# Fitting a nanobody to a DUF2564 family protein

How does a binder grip a helical surface that is mostly polar? This site on a DUF2564 family protein from Bacillaceae scatters a few hydrophobic side chains among glutamates, asparagines, serines and an arginine. Burying polar groups costs them their water, so a binder must offer partners in return.

Target: MYVLTNEENEVYTGYNDIQDLNMSIQSAQKIVGRATMSMDEEQLEGATQAVSEARSKLVDANANSTGFDNEFLQQSEKLLSQCEEQLNEAKQ

Starting nanobody: QVQLVESGGGLVQPGRSLRLSCAASGYISSGNDMAWYRQAPGKQRELVASITSYGYILYADSVKGRFTISRDNGKNTVYLQMNSLKPEDTAVYYCNVIGHNYWGQGTQVTVSS

The predicted pose of the binder on its target:
Amino acid sequence: MYVLTNEENEVYTGYNDIQDLNMSIQSAQKIVGRATMSMDEEQLEGATQAVSEARSKLVDANANSTGFDNEFLQQSEKLLSQCEEQLNEAKQ
Amino acid sequence: QVQLVESGGGLVQPGRSLRLSCAASGYISSGNDMAWYRQAPGKQRELVASITSYGYILYADSVKGRFTISRDNGKNTVYLQMNSLKPEDTAVYYCNVIGHNYWGQGTQVTVSS
Repeated sequence: MYVLTNEENEVYTGYNDIQDLNMSIQSAQKIVGRATMSMDEEQLEGATQAVSEARSKLVDANANSTGFDNEFLQQSEKLLSQCEEQLNEAKQ
Repeated sequence: QVQLVESGGGLVQPGRSLRLSCAASGYISSGNDMAWYRQAPGKQRELVASITSYGYILYADSVKGRFTISRDNGKNTVYLQMNSLKPEDTAVYYCNVIGHNYWGQGTQVTVSS
């Protein structure tokens, strides 16, 4: 395998995608927690957007999965589903 | 171990419709998210649509308003209704359970006059 490893950007692209997903999930969890405690409509909309952005990153990371990251992707999916469930409960 | 069978592809004229089906079999945790991806020759696999067990849906911008993903309740079966097909929709279409690295043969969709 020769990856364009001399292009540090190429080597870190996969790493950056995983780190971006992880950070987006953590951010979404925090924003959802605040929004569901406040029940503020603007915060609930912000939380909805944050969860949507994280899910977009999840499905993109999944498209190029090699199998070594299956457990991380499965855990990420579960965490996002919990966020979506909390938001759905709050909006009722 | 998960096995996925895609079906419903074919050759159609622009503006026509196709309905893809995906049946998942084998051991699958309940509540898994499912998605349709596509890959055109010489291009990377890209998301078309995804649907969670709770019914949350995400579409690629290029297919919004033309494609509809749906899921049979209580089953690991997902559908993709593709309306107003364009030549740029030509690709092999794959379904996938998110977080499970299994990619079947896919189903070919060709949109050509």

Every structure here is computed, and every binding change reflects a model's judgement of the interface rather than a measurement. Numbering runs sequentially along each chain, without an antibody scheme. Mutations are always in the binder, and each round is compared with the template, the best design so far.

## Round 1: Y54S and G99L

Q: Do Y54S and G99L make this a weaker binder?

A: Yes, far weaker by prediction, with no reliable pose. In the template, CDR2's Y54 rests on target S81, and the backbone of CDR3's G99 hydrogen-bonds to target N62 and Q74. One mutation removes a ring and the other adds bulk; this round cannot separate them.

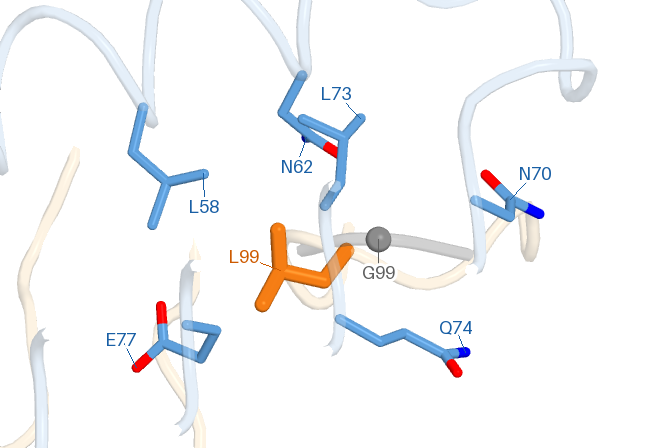
G99L near target N62 and Q74, with the old side chain gray, the new one orange and target residues blue. Each close-up shows one of several predicted models, with close polar atoms joined by dashes; only those that persist from model to model count as bonds in the text.

## Round 2: I98V

Q: What affinity change is expected for I98V?

A: A predicted decrease. Valine is one carbon smaller, yet this CDR3 residue still lies against target L58 and N62. The contacts leave the loss unexplained.

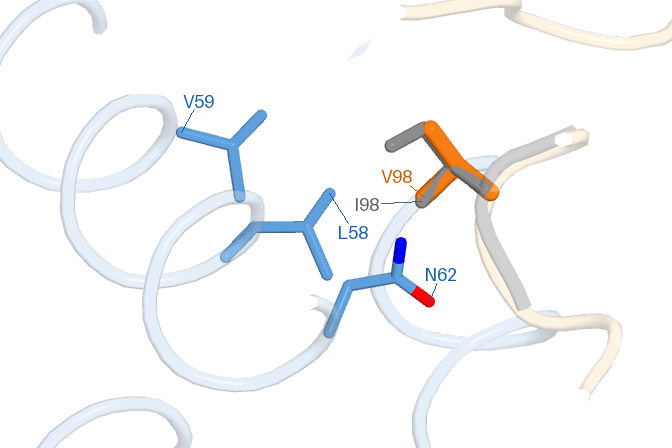
I98V beside target L58, V59 and N62.

## Round 3: G99D

Q: Is the binder worse than the template after G99D?

A: Yes, it is predicted to bind far worse, and the model cannot place it confidently. Glycine brings the backbone close to target N62 and Q74; aspartate may crowd that approach while putting negative charge near target E77.

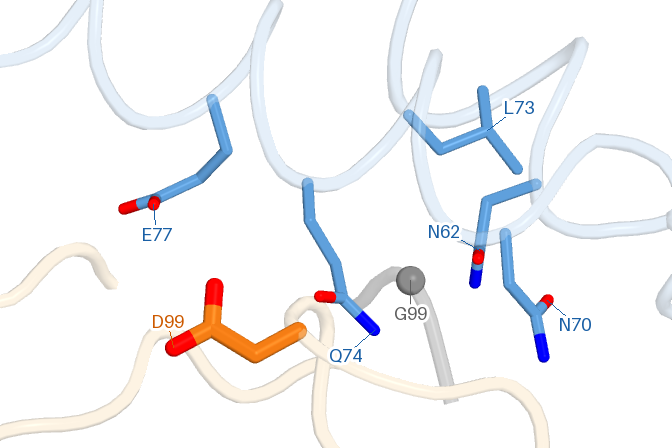
G99D laid onto the template's pose, near target N62, Q74 and E77.

## Round 4: Y56F

Q: Does Y56F damage the interface?

A: No, predicted binding roughly holds. This CDR2 ring loses its hydrogen bond to target S52 and its contact with target R55, but stays against target E84. The hydroxyl seems dispensable in this template, which remains unchanged.

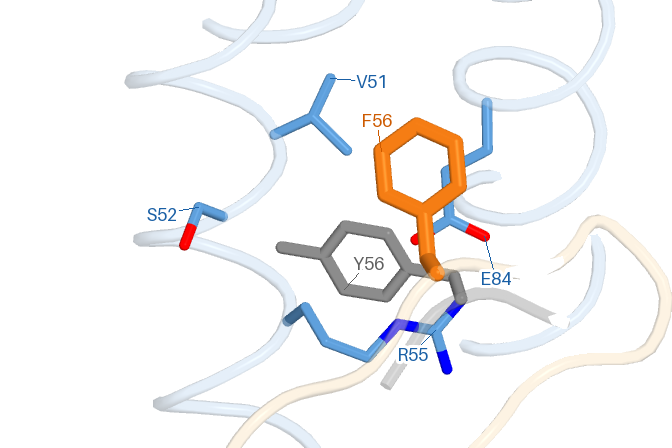
Y56F with target S52, R55 and E84.

## Round 5: T52D and N101Y

Q: How would you characterise the effect of T52D with N101Y?

A: Strongly unfavourable in the model, with no dependable pose. CDR2's T52 lies against target R55, while CDR3's N101 hydrogen-bonds to the backbone of target T66 and touches target G67. The new charge, the bulky ring or both could be responsible.

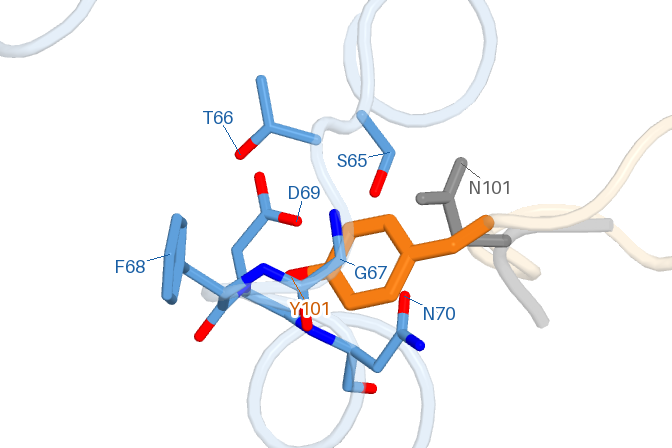
N101Y laid onto the template's pose, beside target T66 and G67.

## Round 6: L58E

Q: How would L58E change the interaction?

A: It is predicted to weaken it greatly, leaving the pose uncertain. The binder's L58, in CDR2, sits against target S56. A carboxylate there may lose water without adequate compensation, even with target R55 nearby.

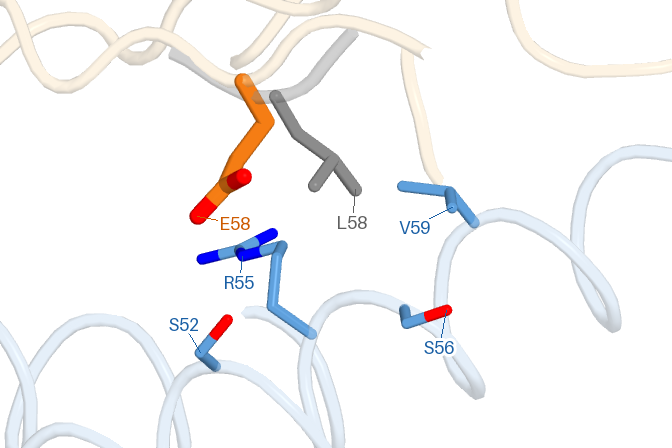
L58E near target R55, S56 and V59.

## Round 7: G99V

Q: Might G99V make the binder weaker?

A: Yes, much weaker in the prediction, again without a trustworthy pose. Valine is uncharged, so charge cannot be the whole difficulty here. Its branched side chain probably obstructs the backbone's approach to target N62 and Q74.

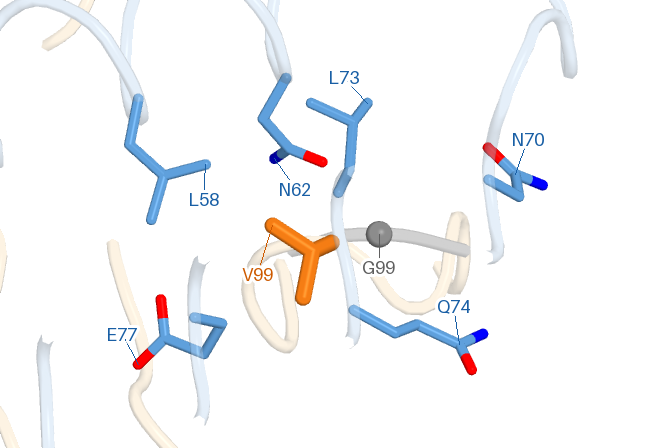
G99V near target N62, L73 and Q74.

## Round 8: T52S

Q: What is the expected affinity change for T52S?

A: A predicted increase. Threonine leans on target R55, whereas serine hydrogen-bonds to target E84. Binder Y56 also shifts, leaving target S52 and R55 to touch and hydrogen-bond with target N88. Removing a methyl group apparently lets CDR2 settle differently, and T52S joins the template.

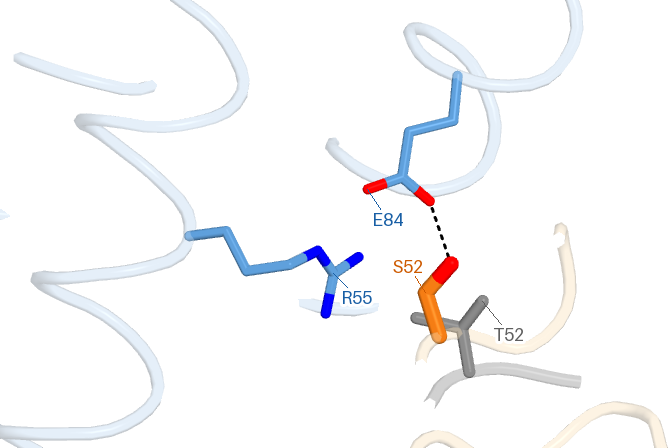
T52S with target R55 and E84.

## Round 9: N101D

Q: Does N101D leave a worse binder than the template?

A: Yes, modelled binding is worse. Contact with target G67 survives, but the hydrogen bond to target T66's backbone goes. Asparagine's amide can donate to a backbone carbonyl and aspartate's carboxylate cannot, which may explain the loss.

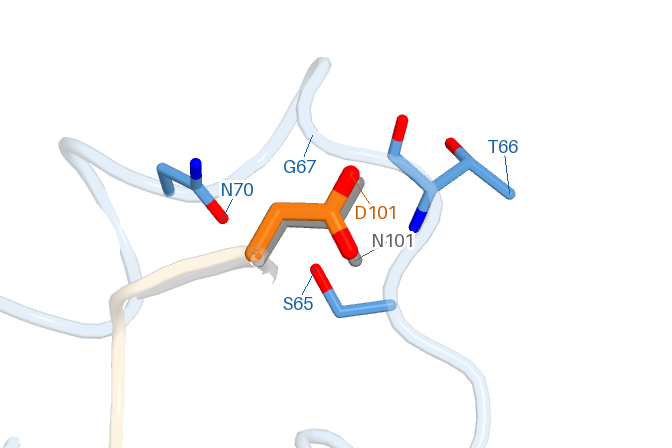
N101D beside target T66 and G67.

## Round 10: L58M

Q: Would L58M harm the interface?

A: Yes, predicted binding suffers. Methionine keeps the contact with target S56 and reaches target R55, but binder S52 loses its bond to target E84, and binder Y56 leaves target N88. The longer chain seems to unsettle its CDR2 neighbours.

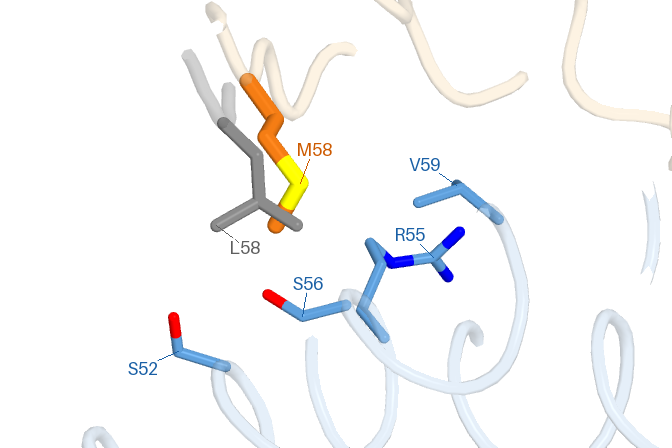
L58M near target R55 and S56.

## Round 11: L58Y

Q: How should we describe the effect of L58Y?

A: Unfavourable: computed binding declines. The ring touches target R55 instead of S56. Binder Y56 again leaves target N88, and binder Y54 loses a hydrogen bond to target E85. Leucine's compact, nonpolar shape appears to suit this position better than all three replacements.

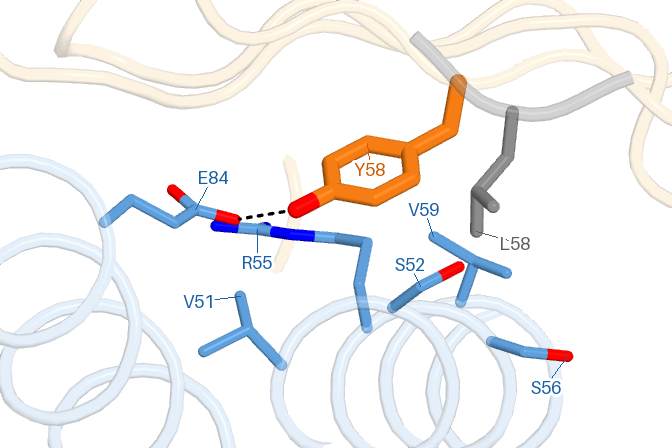
L58Y near target R55, S56 and E84.

## Round 12: I98V

Q: How would I98V change the interaction now that the template carries T52S?

A: It is predicted to strengthen it, reversing round 2. Valine keeps the contacts with target L58 and N62, while binder S52 gains one with target R55. The templates differ only by T52S, so the effect appears to depend on that background, though the contacts do not show how. I98V is carried forward.

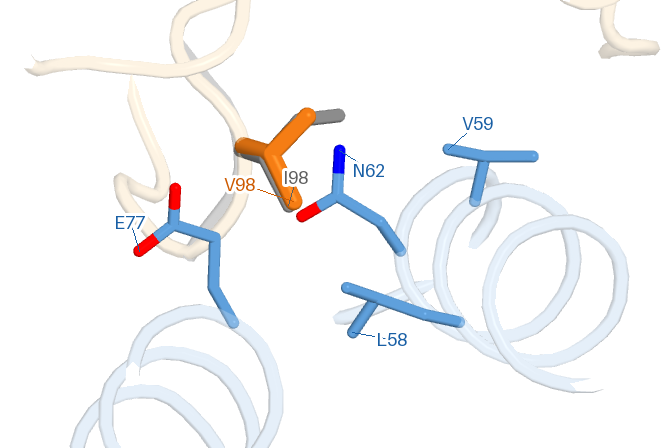
I98V with target L58, V59, N62 and E77.

## Round 13: Y54D

Q: Is the Y54D variant a weaker binder?

A: Yes, far weaker by prediction, with no convincing pose. Binder Y54 now lies across target S81, E84 and E85, hydrogen-bonding to E85 and, through a backbone bond, to target N88. Aspartate removes the broad ring and probably meets repulsion from both glutamates.

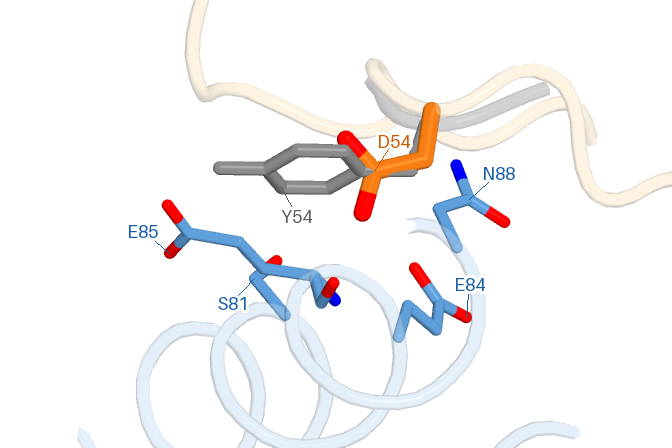
Y54D laid onto the template's pose, by target S81, E84, E85 and N88.

## Round 14: Y54D and N101Y

Q: What affinity change should we expect from Y54D with N101Y?

A: A large predicted decrease, and no secure pose. Besides Y54's contacts, the pair puts at risk N101's hold on target T66 and G67. Y54D alone already does comparable damage, so we learn little about N101Y.

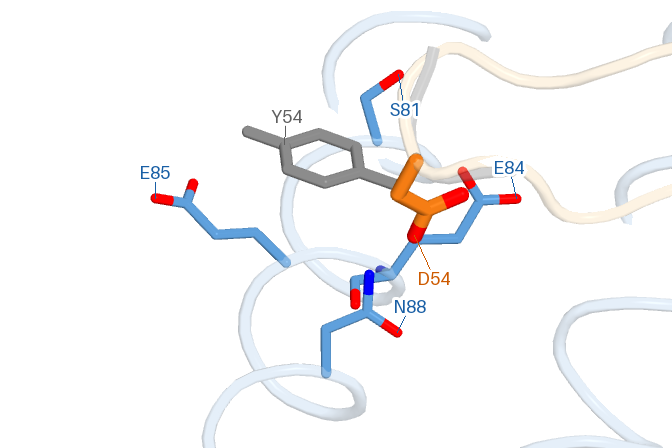
Y54D laid onto the template's pose, near target E84 and E85.

## Round 15: N101D

Q: With T52S and I98V in place, is the binder worse after N101D?

A: Yes, it is predicted to bind far worse. Aspartate leaves target T66 and G67 and only grazes target N70. Framework Y37 and W103 lose their packing against target V59 and A63, respectively, and binder Y56 loses its packing against target N88. The disturbance seems to spread across the interface.

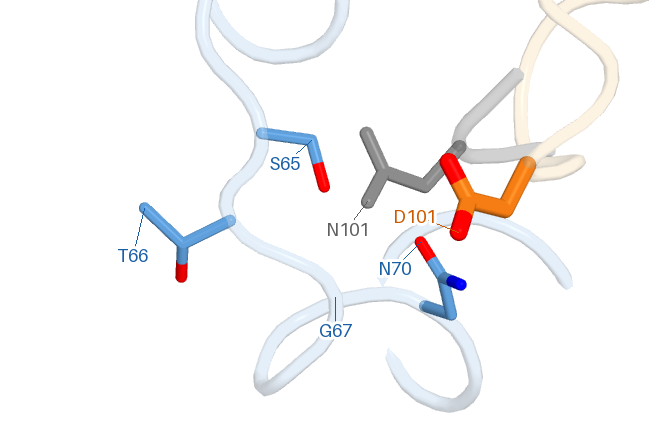
N101D near target T66, G67 and N70.

## Round 16: D33S and G99A

Q: Do D33S and G99A damage the interface?

A: No, they are predicted to benefit binding, and both enter the template. CDR1's D33 forms a salt bridge with target R55 but sits against the like charge of target E77; neutral serine hydrogen-bonds to both. Alanine keeps the backbone bonds to target N62 and Q74 and adds packing against target L73 and Q74, suggesting room for one methyl group. Binder S52 loses contact with target R55, and binder W103 with target A63. Neither mutation is tested alone, so the gain belongs to the pair.

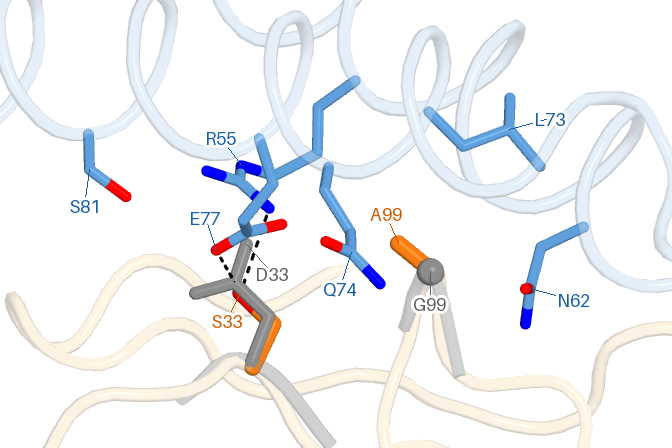
G99A and D33S with target R55, N62, L73, Q74 and E77.

## Round 17: S50Q and N96R

Q: How would you characterise S50Q with N96R?

A: Strongly unfavourable by prediction, with no settled pose. CDR2's S50 only brushes target V59, and CDR3's N96 hydrogen-bonds to target N62. Both replacements are longer and may crowd the interface, but their effects cannot be separated.

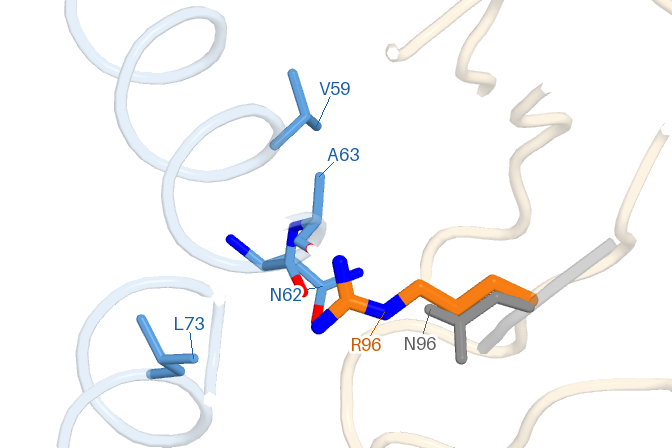
N96R laid onto the template's pose, near target V59, N62 and A63.

## What this target wants

The best design carries D33S, T52S, I98V and G99A. Its interface is confidently modelled, and its predicted binding is far better than the starting nanobody's.

Final nanobody: QVQLVESGGGLVQPGRSLRLSCAASGYISSGNSMAWYRQAPGKQRELVASISSYGYILYADSVKGRFTISRDNGKNTVYLQMNSLKPEDTAVYYCNVVAHNYWGQGTQVTVSS

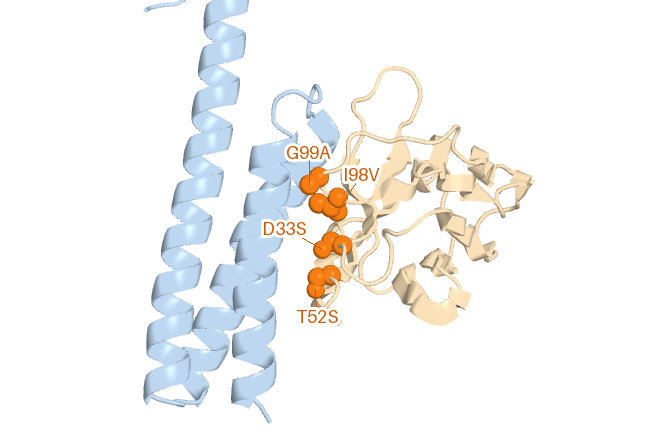
The final complex, with the target pale blue, the binder pale orange and side chains that differ from the start as orange spheres.

Around target N62, the predictions favor a close fit: hydrogen bonds from binder Y37, N96 and the backbone at 99, with valine at 98 once serine occupies 52. Binder Y37 and L47 cover target V59, and binder H100 meets target Q74, though these three go untested. Binder position 101 prefers asparagine to aspartate, even though the final model retains only its contact with target G67.

Along the charged face, they favor uncharged partners on the binder: serine at 33 between target R55 and E77, in company with A99; serine at 52 for target E84; tyrosine at 54 across target E84 and E85; an aromatic ring at 56; and leucine at 58 against target R55 and S56.

They disfavor side chains larger than alanine at binder position 99, longer or bulkier ones at 58, and new negative charge at 54, 58, 99 or 101. Small changes deserve retesting as the template evolves, since their predicted effect can reverse.